User: The target is a peptidyl-prolyl cis-trans isomerase from Pezizomycotina.

Target sequence: MSITLHTTHGDLKIEIFCESVPKTAENFLALCASGAYDGTPFHRLIPDFMVQGGDTSQSPRNAGAENPIPKGGTSIWGSSFEDEIRTPALRHSGRGMVSMANKGPGTNASQFFITFKDAPHLDGKNTVFGRVLDGAEEGGTLEKMESVAVDKKYRPKEEKIVLQSVTIHANPLAE

Starting minibinder: SEEDEENEAFFLSMSKEERKKFVMHLIVIINFPGEEEDYEAAAKDLGLSVEKVKKIADALEGKIPKYIELVMRQ

A model of the two together, with the target as the first chain:
Amino acid sequence: MSITLHTTHGDLKIEIFCESVPKTAENFLALCASGAYDGTPFHRLIPDFMVQGGDTSQSPRNAGAENPIPKGGTSIWGSSFEDEIRTPALRHSGRGMVSMANKGPGTNASQFFITFKDAPHLDGKNTVFGRVLDGAEEGGTLEKMESVAVDKKYRPKEEKIVLQSVTIHANPLAE
Amino acid sequence: SEEDEENEAFFLSMSKEERKKFVMHLIVIINFPGEEEDYEAAAKDLGLSVEKVKKIADALEGKIPKYIELVMRQ
């Protein structure tokens, strides 16, 4: 199964490892399908490392909501969930790996990151759930995102990076 | 600054394992800012004061890619 992130800086087509990491894939795909990621920023960008986004509390839909999403975002179930570590098969093995951000074991919610290069120090700690199929190449979307100027806290300064919407490329047999 | 240089030197004097632990905590602190409990978790894990953790984090803040590469190579 694959999806396309439509960003202000171009498209990223991503394979989602539904069979290897089923709970993580369910959460991510459900958040995409519900529009929970629409309009959310990639709020942190560390050159030579990764870009992080997916804080669903920062969605325009959450502004003024009667039942607001908690700061930092939440999973599709409303609570954090367990890691799905699949090392050595799934690792932060290069550019364009897609993985869940967390604050320690079992703290997955909505935030995710996309690597600019291998990050073996995260193997065994962060759930790898996808990879970029299109957009990680030289001159592509990921390079355009990486080129955005950041402040000393690694926040995009003047040029914001926004996840505008998500297209889910469902397998016809799964539907 | 001289204080930043001293705190960076302290970080570099740590063991390989301690440096990796610190960098892992630093990634969380940067990506989920404003959470005092994240500094407390790092302090507990490394046997440091919260104040010392904050000073080291400030000294390394502008050099995160460098120190990620350091811990990747060790």

All structures and binding effects here are computed, not measured.

Does E35H weaken or strengthen the binder's association with the target?

Expert: It weakens it, by prediction, so the starting design stays. The binder's loop residue E35 only grazes target K103, and with histidine the binder has no reliable pose. Losing a negative charge near that lysine may be the cost.

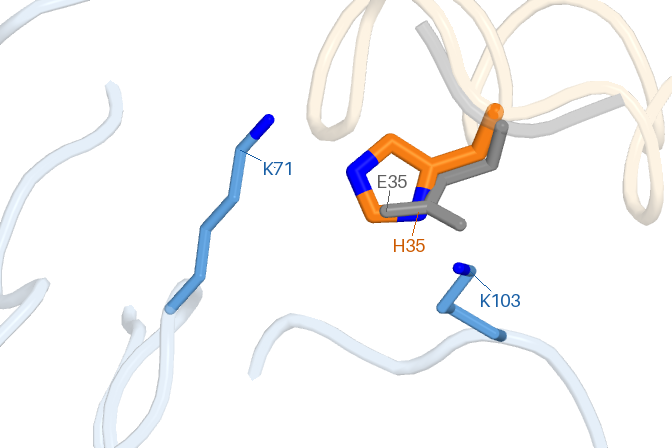
E35H overlaid on the earlier pose near target K71 and K103, with the old side chain gray, the new one orange and target residues blue. Throughout, dashed lines are the polar contacts of just the one model drawn; some don't hold up in repeat predictions, and the text doesn't count them.

User: Real talk, is D38L/P65M bad news for binding?

Expert: No, predicted binding rises sharply, making this the best design so far. In helix 3, L38 trades a salt bridge to target K103 for packing against it. In helix 5, P65 touches target I46 and Y154, whereas the longer M65 reaches I46, D48 and F49. Binder G62 also gains a backbone hydrogen bond to target Y154. Added nonpolar contact probably helps, though neither substitution can be credited separately.

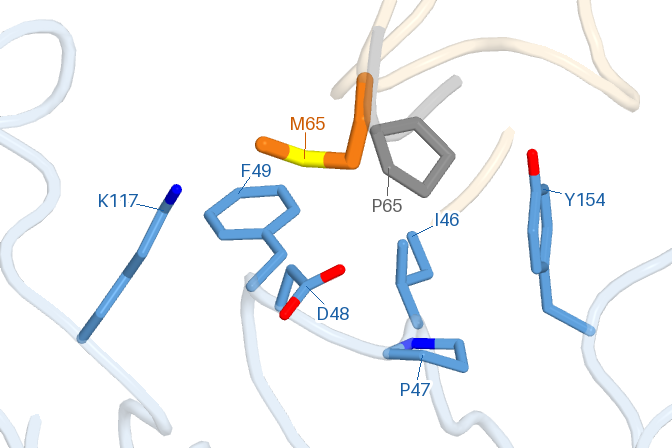
P65M with target I46, D48, F49 and Y154.

User: Say whether I30W/M65W raises binding.

Expert: It doesn't; predicted binding falls steeply. In helix 2, I30 rests against target R44 and Y154, while M65 covers the target's I46 patch. Two tryptophans may be too bulky there, but no dependable pose emerges to show it.

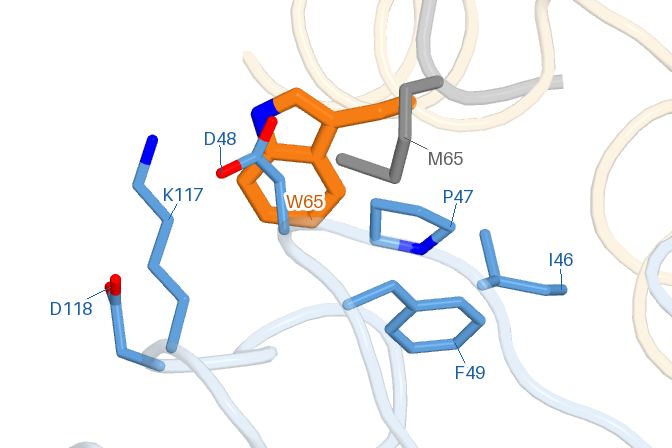
M65W with target I46, D48 and F49.

User: Is F32A/P33A something I'd regret ordering?

Expert: Probably; modelled binding gets much worse. Binder F32 nestles against target A101, N102, K103 and Q111, and alanine retains only K103. The neighbouring loop residue P33 leans on target R44, a contact A33 loses. Together, the small side chains likely leave this surface underfilled.

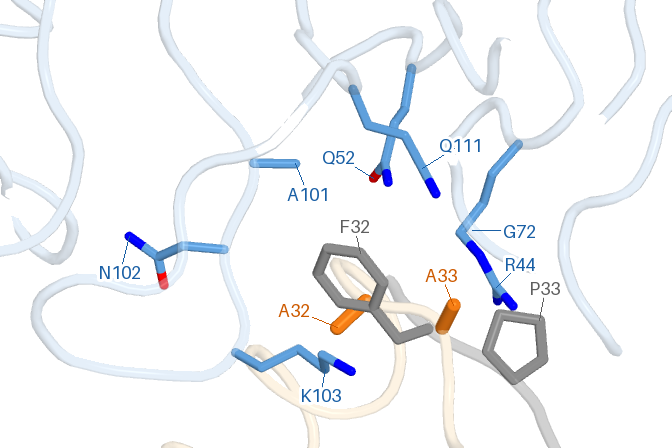
F32A/P33A with target R44, A101, N102, K103 and Q111.

User: Does I30E/M65E push affinity up or down?

Expert: Far down, in the prediction. E30 gains a salt bridge to target R44, but E65 exchanges methionine's packing for a hydrogen bond to target Y154, and binder I64 loses target I46. The new polar contacts apparently cannot replace the nonpolar ones.

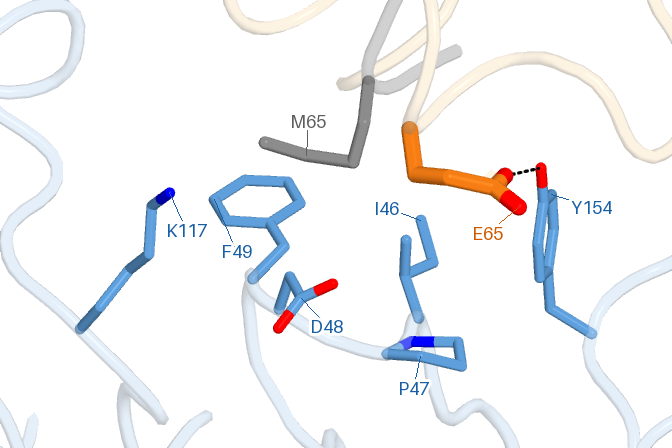
M65E with target I46, D48, F49 and Y154.

User: Does I27V weaken or strengthen the association?

Expert: Neither, as computed, so I27 stays. Both side chains reach target F49 from helix 2, suggesting that isoleucine's extra carbon adds little.

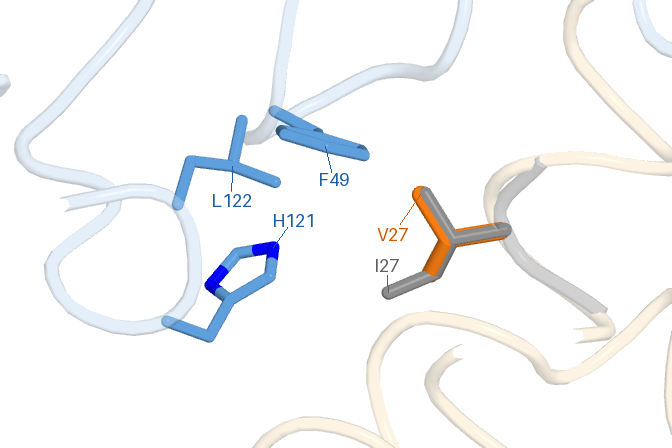
I27V with target F49, H121 and L122.

User: Is G62L/I68M bad news?

Expert: Yes, predicted binding suffers badly. Loop residue G62 makes a backbone hydrogen bond to target Y154, and I68 in helix 5 touches target F49 and H121. The variant cannot be placed reliably, leaving the responsible substitution unclear.

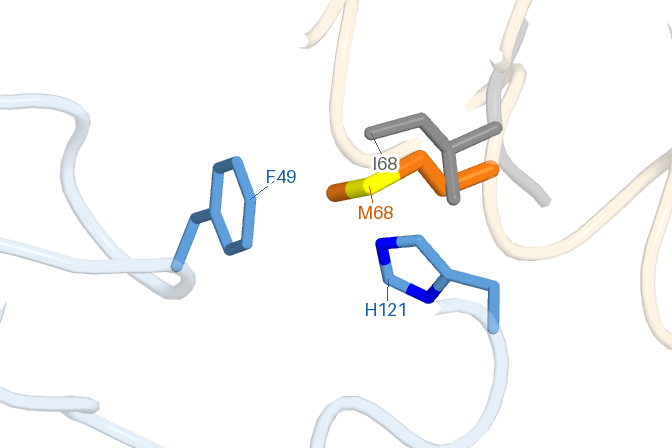
I68M with target F49 and H121.

User: Say whether I27M/E61M raises binding.

Expert: It doesn't; it lowers modelled binding. Position 27 shifts from target F49 to H121. In helix 4, M61 keeps the backbone hydrogen bond to target Y154 and packs against that tyrosine, but loses glutamate's salt bridge to target K153. Either change could contribute.

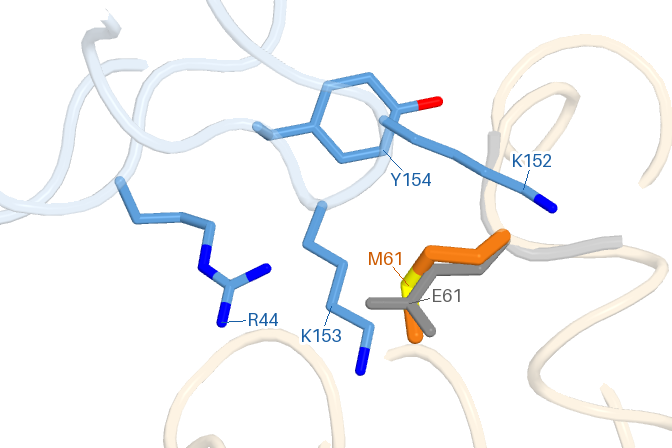
E61M with target K152, K153 and Y154.

User: Would I regret ordering I30Q/L38D?

Expert: Probably; expected binding is much worse, with no trustworthy pose. This step puts polar groups where I30 meets target R44 and Y154 and where L38 meets target K103. Lost hydrophobic contact is plausible, though the return to D38 isn't isolated.

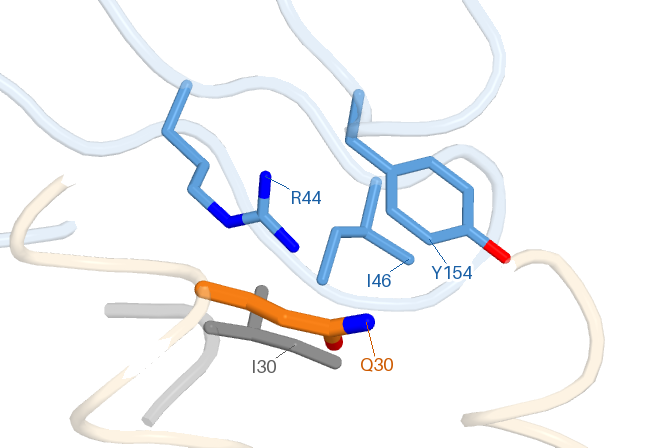
I30Q with target R44, I46 and Y154.

User: In your opinion, does I27Q/G62W move affinity up or down?

Expert: Neither direction, the prediction suggests, so it isn't kept. Q27 still touches target F49 and adds a hydrogen bond to target H121. W62 keeps its backbone bond and spreads over target V150, D151, K152 and Y154, while binder M65 loses target D48. The contacts don't explain why those additions bring no gain.

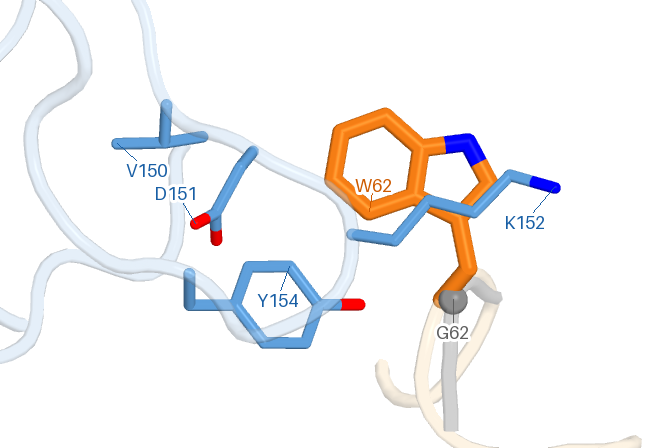
G62W with target V150, D151, K152 and Y154.

User: Does K63I weaken or strengthen the association?

Expert: It greatly weakens the predicted association. Loop residue K63 only brushes target Y154, and the variant has no reliable pose. So slight a contact doesn't account for the drop.

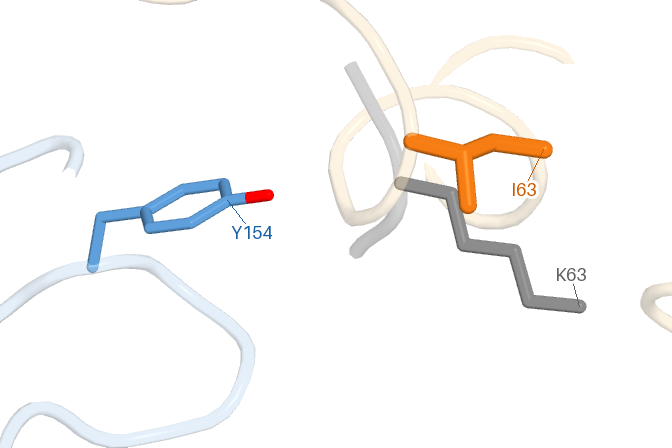
K63I with target Y154.

User: Real talk, is E61H bad news?

Expert: Yes, computed binding suffers. H61 lies against target K153 and Y154 and keeps its backbone bond, but the K153 salt bridge disappears, as does binder I64's backbone bond to Y154. Histidine's ring may disturb the local fit, so charge need not be the cause.

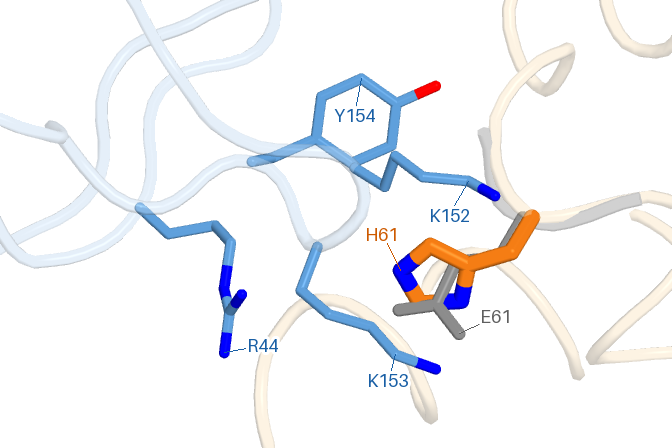
E61H with target K152, K153 and Y154.

User: Say whether E61N/I68L raises binding.

Expert: It doesn't; predicted binding drops heavily, and the pose is uncertain. Asparagine cannot reproduce E61's salt bridge to target K153, and leucine reshapes the side chain facing target F49 and H121. Their effects can't be separated.

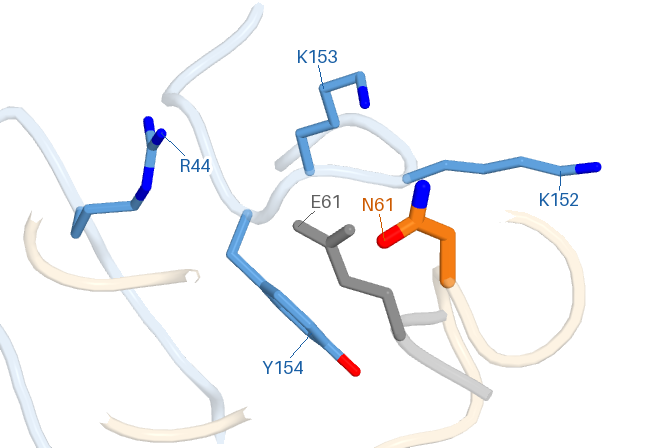
E61N with target K152, K153 and Y154.

User: Is F32Q/I64D an order I'd regret?

Expert: Probably; modelled binding is far worse, without a dependable pose. Glutamine removes the ring beside target A101 and N102, while aspartate puts a charge where I64 meets target I46 and Y154. Both plausibly sacrifice nonpolar packing.

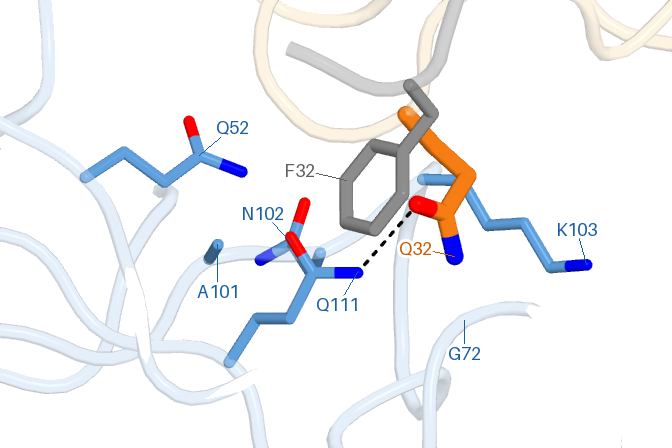
F32Q with target A101, N102, K103 and Q111.

User: Does E18K/F32L push affinity up or down?

Expert: Well down, by prediction, with no convincing pose. E18 in helix 2 has no stable target contact, so suspicion falls on leucine failing to fill F32's site. The charge reversal could also matter.

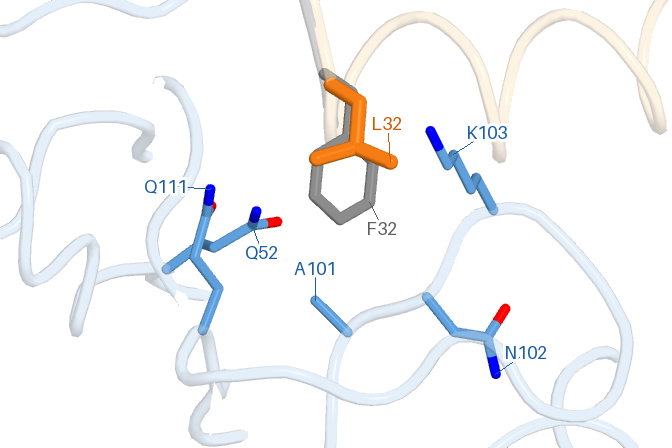
F32L with target A101, N102, K103 and Q111.

User: Does P33D/M72L weaken or strengthen the association?

Expert: It greatly strengthens it in the prediction, giving the best design so far. D33 replaces proline's packing against target R44 with a salt bridge, while L72 in helix 5 touches target H121 as methionine does. Binder E37 and E69 gain salt bridges to target K103 and K117 respectively, and binder R73 hydrogen-bonds to the backbone of target D118. Better charge pairing is a likely reason, though neither substitution is tested alone.

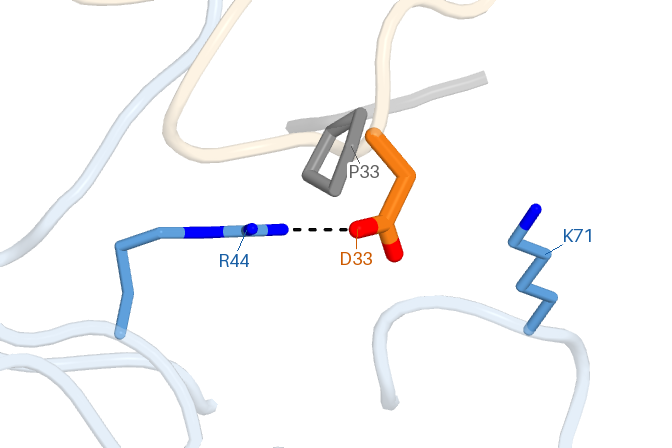
P33D with target R44 and K71.

User: Is E61M by itself bad news now?

Expert: No, it's neutral news for predicted binding, and E61 stays. Methionine gives up target K153 for packing against K152 and preserves the backbone bond to Y154. The salt bridge seems dispensable here. That hints at I27M as the problem in I27M/E61M, although the surrounding design has changed.

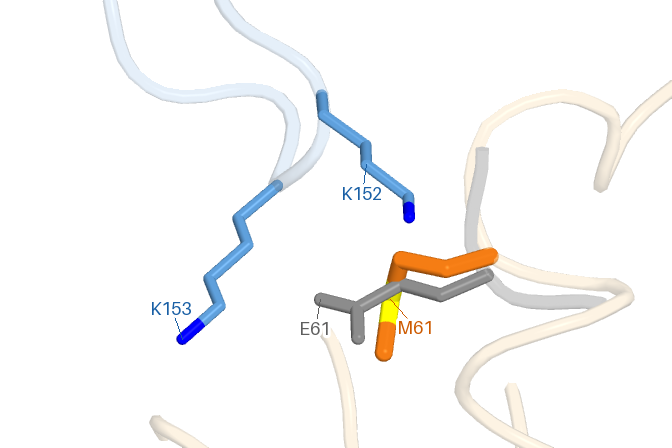
E61M with target K152 and K153.

User: Say whether N31M raises binding.

Expert: It does, as modelled, and it is carried forward. N31 in helix 2 contacts only target Q52. M31 keeps that packing and backbone bond, reaches target M50, A101 and F113, and adds a backbone bond to target R44. A flexible, nonpolar side chain appears to suit this largely hydrophobic pocket.

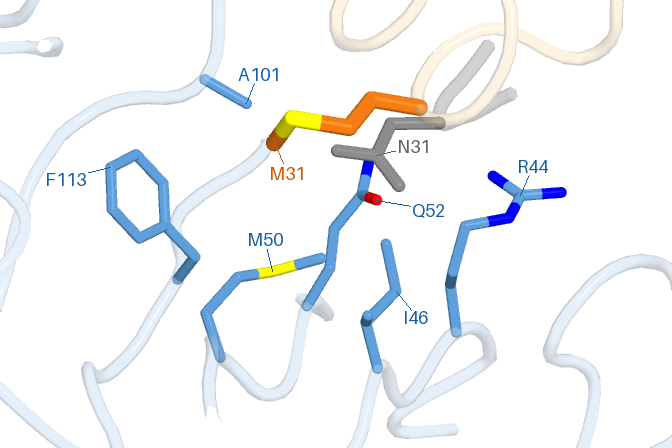
N31M with target R44, M50, Q52, A101 and F113.

User: Which design is best overall, and what does this target want?

Expert: The best carries N31M/P33D/D38L/P65M/M72L and is predicted to bind far better than the start, with a confidently modelled interface.

Its sequence: SEEDEENEAFFLSMSKEERKKFVMHLIVIIMFDGEEELYEAAAKDLGLSVEKVKKIADALEGKIMKYIELVLRQ

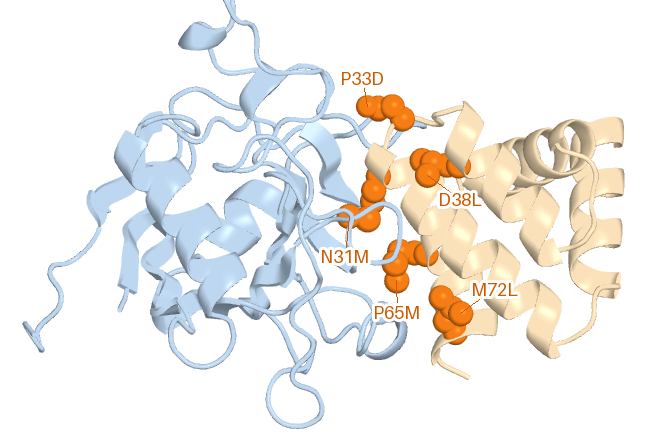
The final complex, with the target pale blue, the binder pale orange and side chains that differ from the start as orange spheres.

The predictions favor a nonpolar core built from two binder helices. Helix 2 supplies M31 for the target's M50/F113 pocket, aromatic F32 against target A101, N102, K103 and Q111, and I30 against target Y154. Helix 5 lays I64, M65 and I68 across the target's I46/F49 patch, with L72 at target H121. From helix 3, L38 meets target K103.

Around that core, they favor acidic binder residues facing the target's positive charges: D33 at R44, E35 and E37 at K103, and E69 at K117. Binder positions 61, 62 and 64 hold target Y154 through backbone hydrogen bonds. Positions 27, 61 and 62 tolerate some substitutions without gaining from them.

They disfavor E35H, E61H and K63I individually. On the less certain evidence of paired substitutions, they also argue against shrinking binder F32, making 30, 64 or 65 polar, putting tryptophan at 30 and 65, or reshaping I68.